Designing a nanobody against AF_0307

The target is the uncharacterized protein AF_0307 from Archaeoglobus fulgidus: GSAVDYILEKNFGDRFVKKEFKLWPYYENIKEVIKWIENESDAVAFSSHTARLFDSTLLERRGIKIIPIIFVRHPIIRIHSAYHYERKQVDIFRPGPVIARNTDFKGYVEIRLAIPRQEFNVSNFHVFRLADMLHGEKNMKPLEKALIALKRLPFIGLVEEFEKSMTKLEETVREYFPEFKASVIRTNVQFSPDMPLEERLKIIKNEVGKDFYKKLMEINEEDMVLWEKVVDMYKEGF

The starting nanobody, numbered sequentially like the target, is: EVQLLESGGGEVQPGGSLRLSCAASGFTFSNYAISWYRQAPGKQREWVSTISSGGSTIYAESVKGRFTISRDNAKNTLYLQMSSLRAEDTAVYYCAKLSYRYGSSTWYDYWGQGTLVTVKP

Backbone model:
């Protein structure tokens, strides 16, 4: 998110670059992402909301080591936060902001599910994104791919444990950039942990109604499994 | 038993108009988002438009400004007003009920039988 982008910018300055890509088809996306990384030969940090994950050996054969910086968040909270973020965008071309500005939260979820290639935004988003690391494994289910990817990642962040996540990020990145600092400027972070997760979920449940909330949980069941594993990792200290 | 029955298709000249209807039964119509899809010969089904349970609408870029989706919850009926029709709009048009079913290749559990729209070359 924006806090991670801020940290990367502070540490790397003009060696930090950002770019967005068309998500579909998969192989065209990763071709453009790889080309971007190779063409930005002076850059060391890359940020994109639309770059899809891939098997790191594709760049390792070219002498480039990749450290993905991936965060997970409670799936219902993520979707609700994405809705409110997109409502504030003035973009008239991307479907997310257009949908969000023209619907309530329930309608946002409904329409995203209804439009081809939009459903991952509101159903098992993290599983969808992580499974891309094993995209070529056609006989494997998405959750299975995501759990394997989780084990392979050098870093996984948990939005609910942001301070601990920044400590872990420092440890990971300092292996390659010893002066890296992931200090969090609390006044710039919009994580307001004053409200317990259960209360936040109750507000959302009241907003969409019990029946729809149950369905929303069901279509995010795999993300719940993934999220719970990361929560357990953070409780255990790794 | 869930049923969706499309009607209103037919032949029309380029630039013409048609109004499609989808009569729904067997479920609480007002609780669900409903979509129009179309399928041209030899092609995959293509999403056209969706109306949410709350009445908000969204359109595929290819039909935006020419097609209007609406619903009448009292009559359990979905509509598609089509105008400025083009040869590329020739297809069988289907209405579909959003299912929220995880694991499906589509998020729709029930489809109508379809109604044919032919725009003369």
């Amino acid at each position: 998110g924006s806090a991670v982008d801020y940290i990367l910018e502070k540490n790397f300055g003009d060696r930090f670059v950002k770019k967005e890509f068309k998500l579909w088809p998969y192989y065209e996306n990763i071709k453009e992402v790889i080309k971007w990384i190779e063409n930005e030969s002076d850059a060391v940090a890359f940020s994109s909301h639309t770059a899809r994950l891939f098997d790191s050996t594709l760049l390792e054969r070219r002498g480039i080591k990749i450290i993905p910086i991936i965060f997970v968040r409670h799936p219902i909270i993520r979707i609700h936060s994405a809705y409110h973020y997109e409502r504030k965008q003035v973009d008239i071309f991307r479907p997310g902001p257009v949908i969000a500005r023209n619907t309530d939260f329930k309608g946002y979820v409904e329409i995203r599910l209804a439009i081809p290639r939009q459903e991952f935004n509101v159903s098992n988003f993290h599983v969808f994104r992580l499974a891309d690391m094993l995209h070529g494994e056609k006989n494997m289910k998405p959750l299975e791919k995501a759990l394997i990817a989780l084990k392979r990642l050098p870093f996984i962040g948990l939005v609910e444990e942001f301070e601990k996540s920044m400590t872990k990020l420092e440890e990971t990145v300092r292996e390659y950039f010893p002066e890296f600092k992931a200090s969090v400027i609390r006044t710039n972070v919009q994580f307001s942990p004053d409200m317990p997760l259960e209360e936040r979920l109750k507000i959302i449940k009241n907003e969409v109604g019990k029946d729809f909330y149950k369905k929303l949980m069901e279509i995010n069941e795999e993300d719940m499994v993934l999220w719970e594993k990361v929560v357990d990792m953070y409780k255990e200290g790794f | 038993e869930v049923q969706l029955l499309e009607s209103g298709g037919g032949e029309v000249q380029p630039g013409g108009s048609l109004r499609l209807s989808c009569a729904a039964s067997g479920f609480t119509f007002s609780n669900y988002a409903i979509s129009w899809y179309r399928q041209a010969p030899g092609k995959q089904r293509e999403w056209v438009s969706t109306i949410s349970s709350g009445g908000s609408t969204i359109y595929a870029e290819s039909v935006k400004g020419r097609f209007t989706i609406s619903r009448d919850n009292a009559k359990n009926t979905l509509y598609l007003q089509m105008s400025s029709l083009r040869a590329e709009d020739t297809a069988v048009y289907y209405c579909a009920k959003l299912s929220y079913r995880y694991g499906s290749s589509t998020w729709y559990d029930y489809w109508g039988q379809g109604t044919l729209v032919t725009v003369k070359p």

All structures and outcomes here come from computed predictions of the interface, with no binding measured.

Binder Ile58, in CDR2, rests against target Ile99, Ile111 and Ile115, while Ser105 in CDR3 has no steady partner. What does I58N/S105H do? Predicted affinity is about the same, so the starting design remains the template on which trials are built. Asn58 keeps only target Ile111, and binder His105 grazes target Glu119.

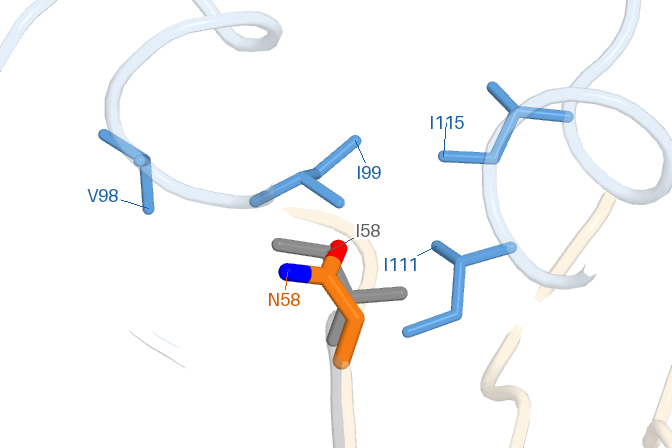
I58N is shown with the old side chain gray, the new one orange, and target Val98, Ile99, Ile111 and Ile115 blue. Dashes in these pictures mark polar contacts in a single prediction; a bond that most other predictions lack is treated as absent in the text.

What about I58N/K97A, which pairs the same isoleucine substitution with one at a binder lysine lacking steady contact? Predicted affinity is probably lower, and the template stays. Asn58 again reaches only target Ile111 and binder Ala97 finds no partner, so the contacts do not explain the difference from the first trial.

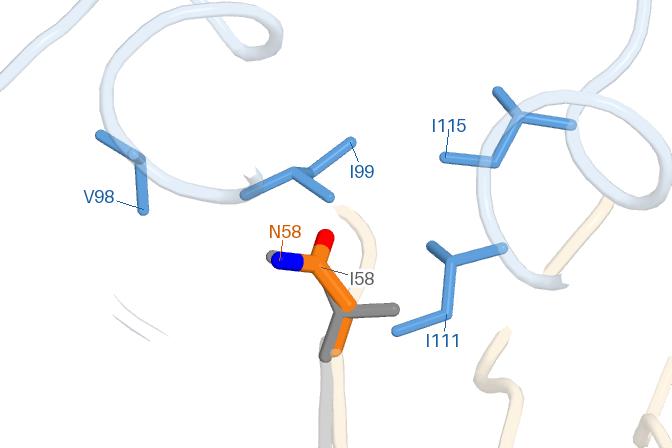
I58N is shown beside target Val98, Ile99, Ile111 and Ile115.

How does I58N/S105T fare, with threonine replacing the binder's unengaged Ser105? There is little change in predicted affinity, and neither substitution is kept. Asn58 loses the same contacts, but binder Trp47 and Thr50 pick up target Ala114 and Ile111 respectively, perhaps compensating.

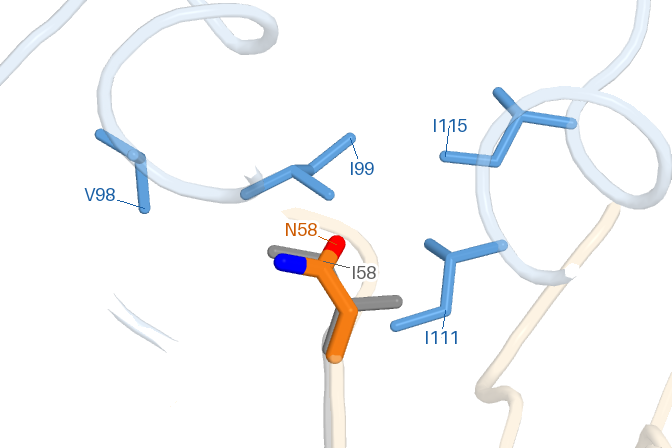
I58N is shown with target Val98, Ile99, Ile111 and Ile115.

What if I58F offers those target isoleucines an aromatic ring? Predicted affinity holds roughly level, leaving the template in place. Phe58 trades target Ile115 for Asn102 and Thr103, while binder Ser52 and Ser56 lose some packing, so gains and losses may cancel.

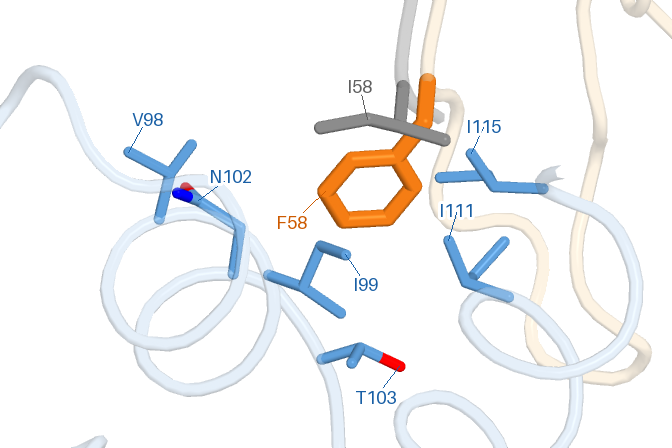
I58F is shown among target Val98, Ile99, Asn102, Thr103, Ile111 and Ile115.

In CDR3, Tyr102 hydrogen-bonds to target Asn124 and Glu222, while binder Arg101 and Thr106 make no lasting contact. What follows from R101T/Y102R/T106P? Predicted affinity is higher, and this becomes the template. Binder Arg102 gives up those bonds and merely brushes target Glu218 and Ile219. Its positive charge may suit this acidic stretch, or proline may stiffen the loop, but no substitution can be credited alone.

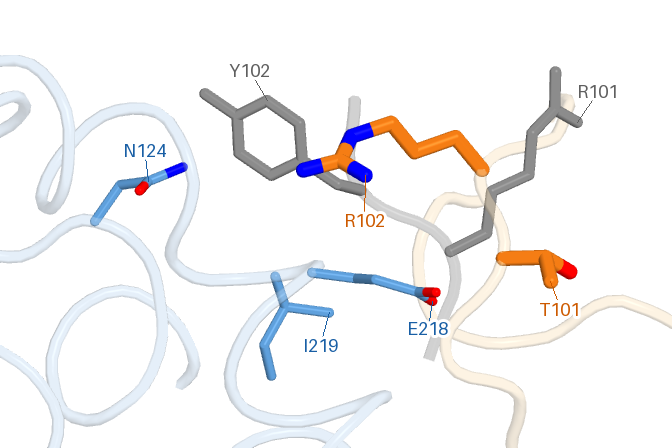
Y102R and R101T are shown with target Asn124, Glu218 and Ile219, the old binder overlaid on the new pose.

Binder Thr50 and Tyr108 touch target Ala114, binder Ser53 hydrogen-bonds to target Glu110, and binder Trp107 lies against target Leu113, Glu119, Ser123 and Ile219. What comes of T50E/S53H/W107L/Y108I? Predicted affinity is far lower, and the set is dropped. The binder can no longer be placed reliably on the target. Disturbing several contact sites together is the likely cause, though their shares are unknown.

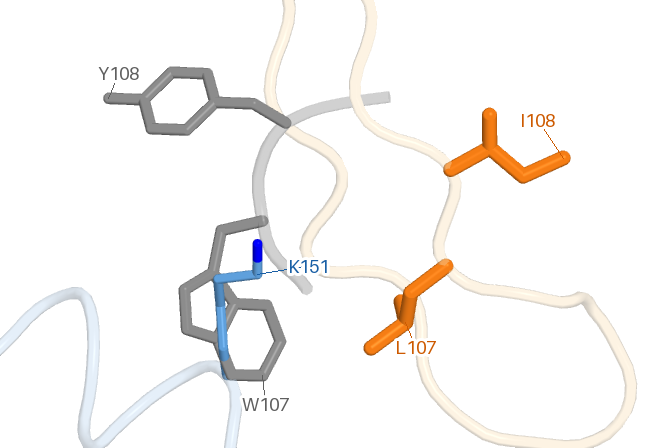
W107L and Y108I are shown with target Lys151, the old binder overlaid on the new pose.

Binder Ile58 still meets the target's isoleucines, while in CDR3 Arg102 skims the surface and Pro106 has no partner. Where does I58N/R102Y/P106T lead? It gives far lower predicted affinity, so the template stands. Asn58 keeps only target Ile111, binder Tyr102 meets target Glu221 without its former hydrogen bonds, and binder Tyr100 and Tyr108 lose theirs. Since I58N cost less in earlier combinations, the loop reversions probably contribute.

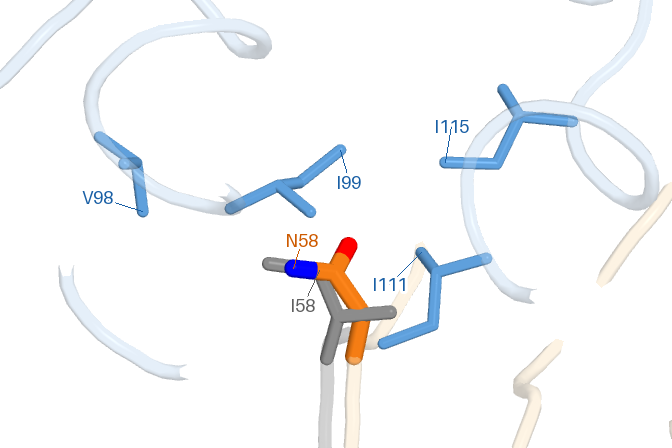
I58N is shown near target Val98, Ile99, Ile111 and Ile115.

Binder Tyr100 hydrogen-bonds to target Glu110 and leans on Leu113, Phe212 and Lys215, sharing Leu113 with binder Trp107. Binder Asn31 grazes target Glu110, and binder Ser56 bonds to the backbone of target Asn102. What does N31E/S56H/Y100S/W107N bring? Predicted affinity is about unchanged, and the template is retained. The pose shifts, leaving binder Asn107 without steady contact and binder Glu31 near the like-charged target Asp211. New hydrogen bonds from binder Ser100 to the backbone of target Leu113 may offset these costs.

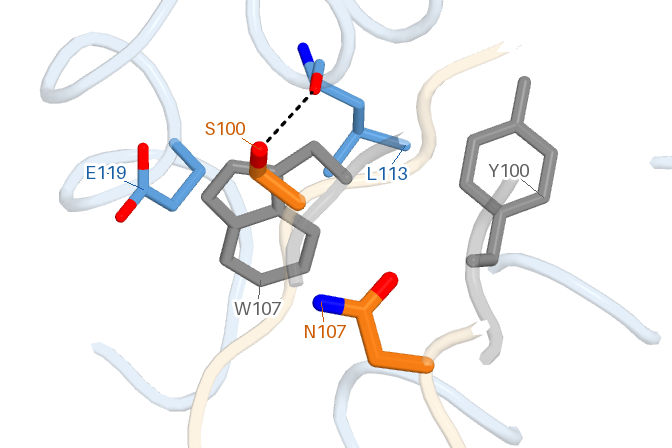
Y100S and W107N are shown with target Leu113 and Glu119, the old binder overlaid on the new pose.

Binder Thr50 touches target Ala114, binder Ile58 covers the isoleucine patch, and binder Ser30 and Ser105 are unengaged. How does S30D/T50V/I58Y/S105K compare? Slightly higher predicted affinity makes it the new template. Val50 adds target Ile111, Tyr58 keeps the patch while reaching target Pro95 and Val98, and Lys105 forms a salt bridge with target Glu119. Broader nonpolar contact and charge pairing could both help, but this trial cannot separate them.

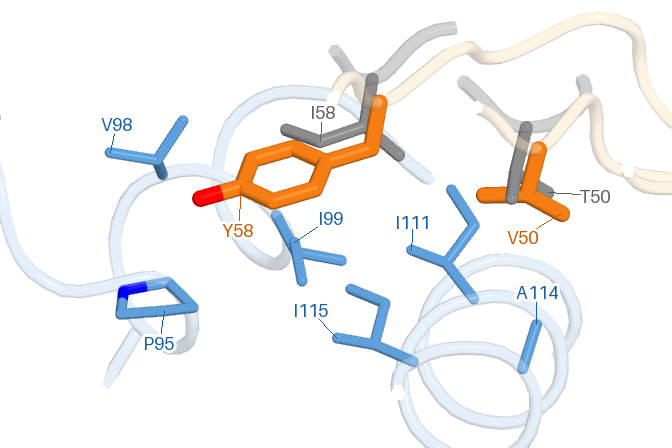
I58Y and T50V are shown against target Pro95, Val98, Ile99, Ile111, Ala114 and Ile115.

What happens with D30S/N31D/G103S/S104G/P106T, where only binder Asn31 makes even a faint contact, with target Glu110? Predicted affinity is slightly higher, and the whole set is carried forward. Asp31 grazes the same glutamate and the others remain unengaged, so direct contacts offer no explanation.

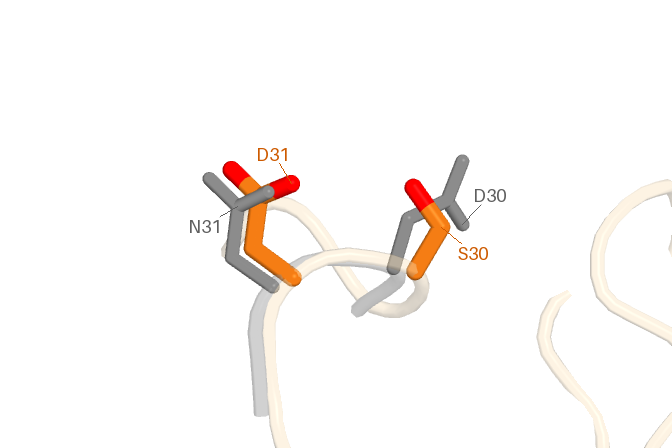
N31D and D30S are shown, with no target residue close enough to draw.

Binder Ser53 hydrogen-bonds to target Glu110 through both side chain and backbone. What is the effect of S53Y? Predicted affinity hardly moves, and serine stays. Tyr53 preserves the backbone bond, adds a bond to target Asp104 and rests on target Lys106, which may make up for the lost side-chain bond.

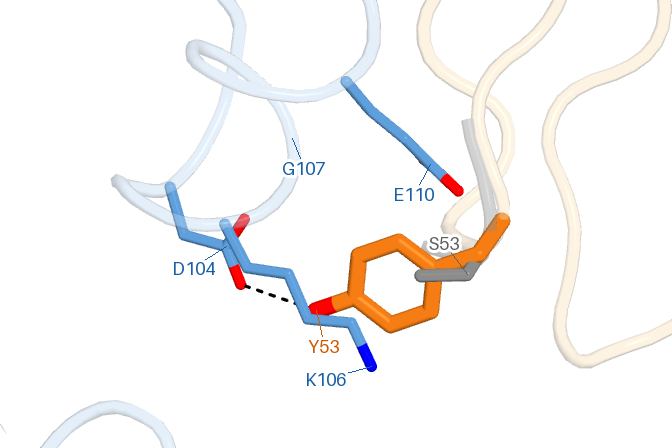
S53Y is shown with target Asp104, Lys106, Gly107 and Glu110.

Binder Tyr100 now lies against target Leu113, Phe212, Lys215 and Ile219. What does Y100E do there? Predicted affinity is far lower, so tyrosine is kept. Glu100 retains only target Lys215. A negative charge probably suits this largely nonpolar site near target Glu110 poorly. Losing the ring may not be the whole reason, since serine was tolerated here with other substitutions and a shifted pose.

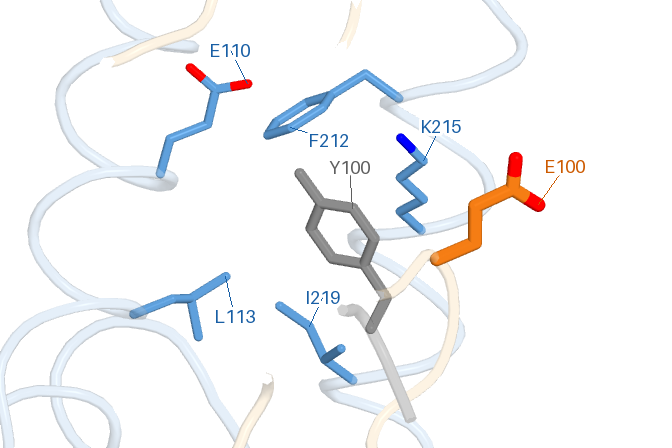
Y100E is shown among target Glu110, Leu113, Phe212, Lys215 and Ile219.

Binder Ser99 just reaches target Leu113, while binder Arg102 and Ser103 have no steady partners in this template. How does S99A/R102P/S103T turn out? It leaves predicted affinity much as it was and is not adopted. Binder Ala99 grazes target Lys215 and the other two stay unengaged, suggesting that these side chains contribute little directly.

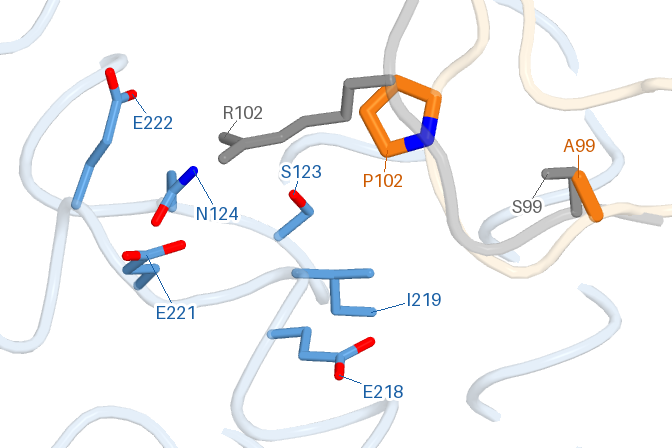
R102P and S99A are shown with target Ser123, Asn124, Glu218, Ile219, Glu221 and Glu222.

And K97R/R102P/S103T, at binder positions that all lack steady contact? Predicted affinity is again similar, and the template holds. None of the new residues engages the target. The repeated tolerance of proline suggests that binder position 102 needs no positive charge in this template.

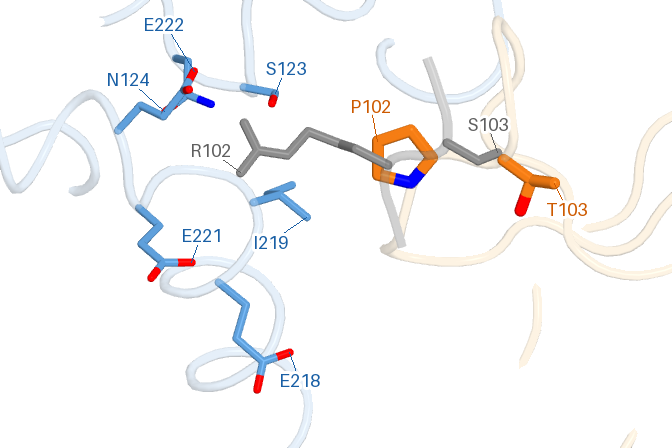
R102P and S103T are shown with target Ser123, Asn124, Glu218, Ile219, Glu221 and Glu222.

The best design carries N31D/T50V/I58Y/R101T/Y102R/G103S/S104G/S105K, with a confidently modelled interface and far higher predicted affinity than the start: EVQLLESGGGEVQPGGSLRLSCAASGFTFSDYAISWYRQAPGKQREWVSVISSGGSTYYAESVKGRFTISRDNAKNTLYLQMSSLRAEDTAVYYCAKLSYTRSGKTWYDYWGQGTLVTVKP

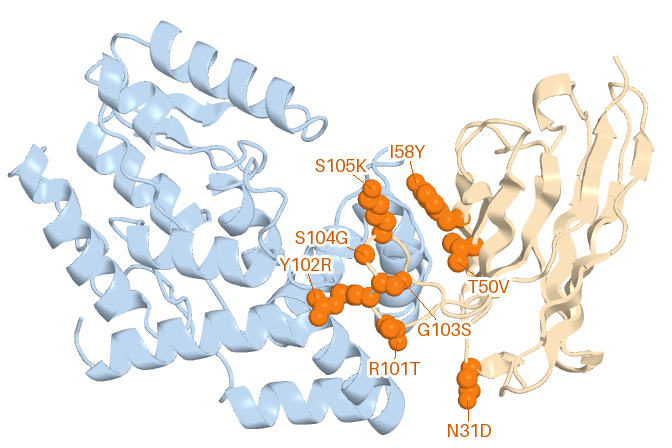
The final complex is shown with the target pale blue, the binder pale orange, and side chains that differ from the start as orange spheres.

The predictions favor nonpolar and aromatic side chains over the target surface around Ile99, Ile111, Leu113, Ala114 and Ile115. Binder Trp47, Val50 and Tyr58 cover one part, although position 58 tolerates some variety. Binder Leu98, Tyr100 and Trp107 surround target Leu113, with both rings extending to target Ile219. Hydrogen bonds complete the interface, from binder Ser53 to target Glu110, and from binder Ser56 and Tyr108 to the backbones of target Asn102 and Ala114.

Binder positions 101 to 106 make little steady contact and accept varied residues, though the better designs have no tyrosine at 102. The predictions most clearly disfavor glutamate at binder position 100, the joint substitution T50E/S53H/W107L/Y108I, and I58N combined with the loop reversions R102Y/P106T.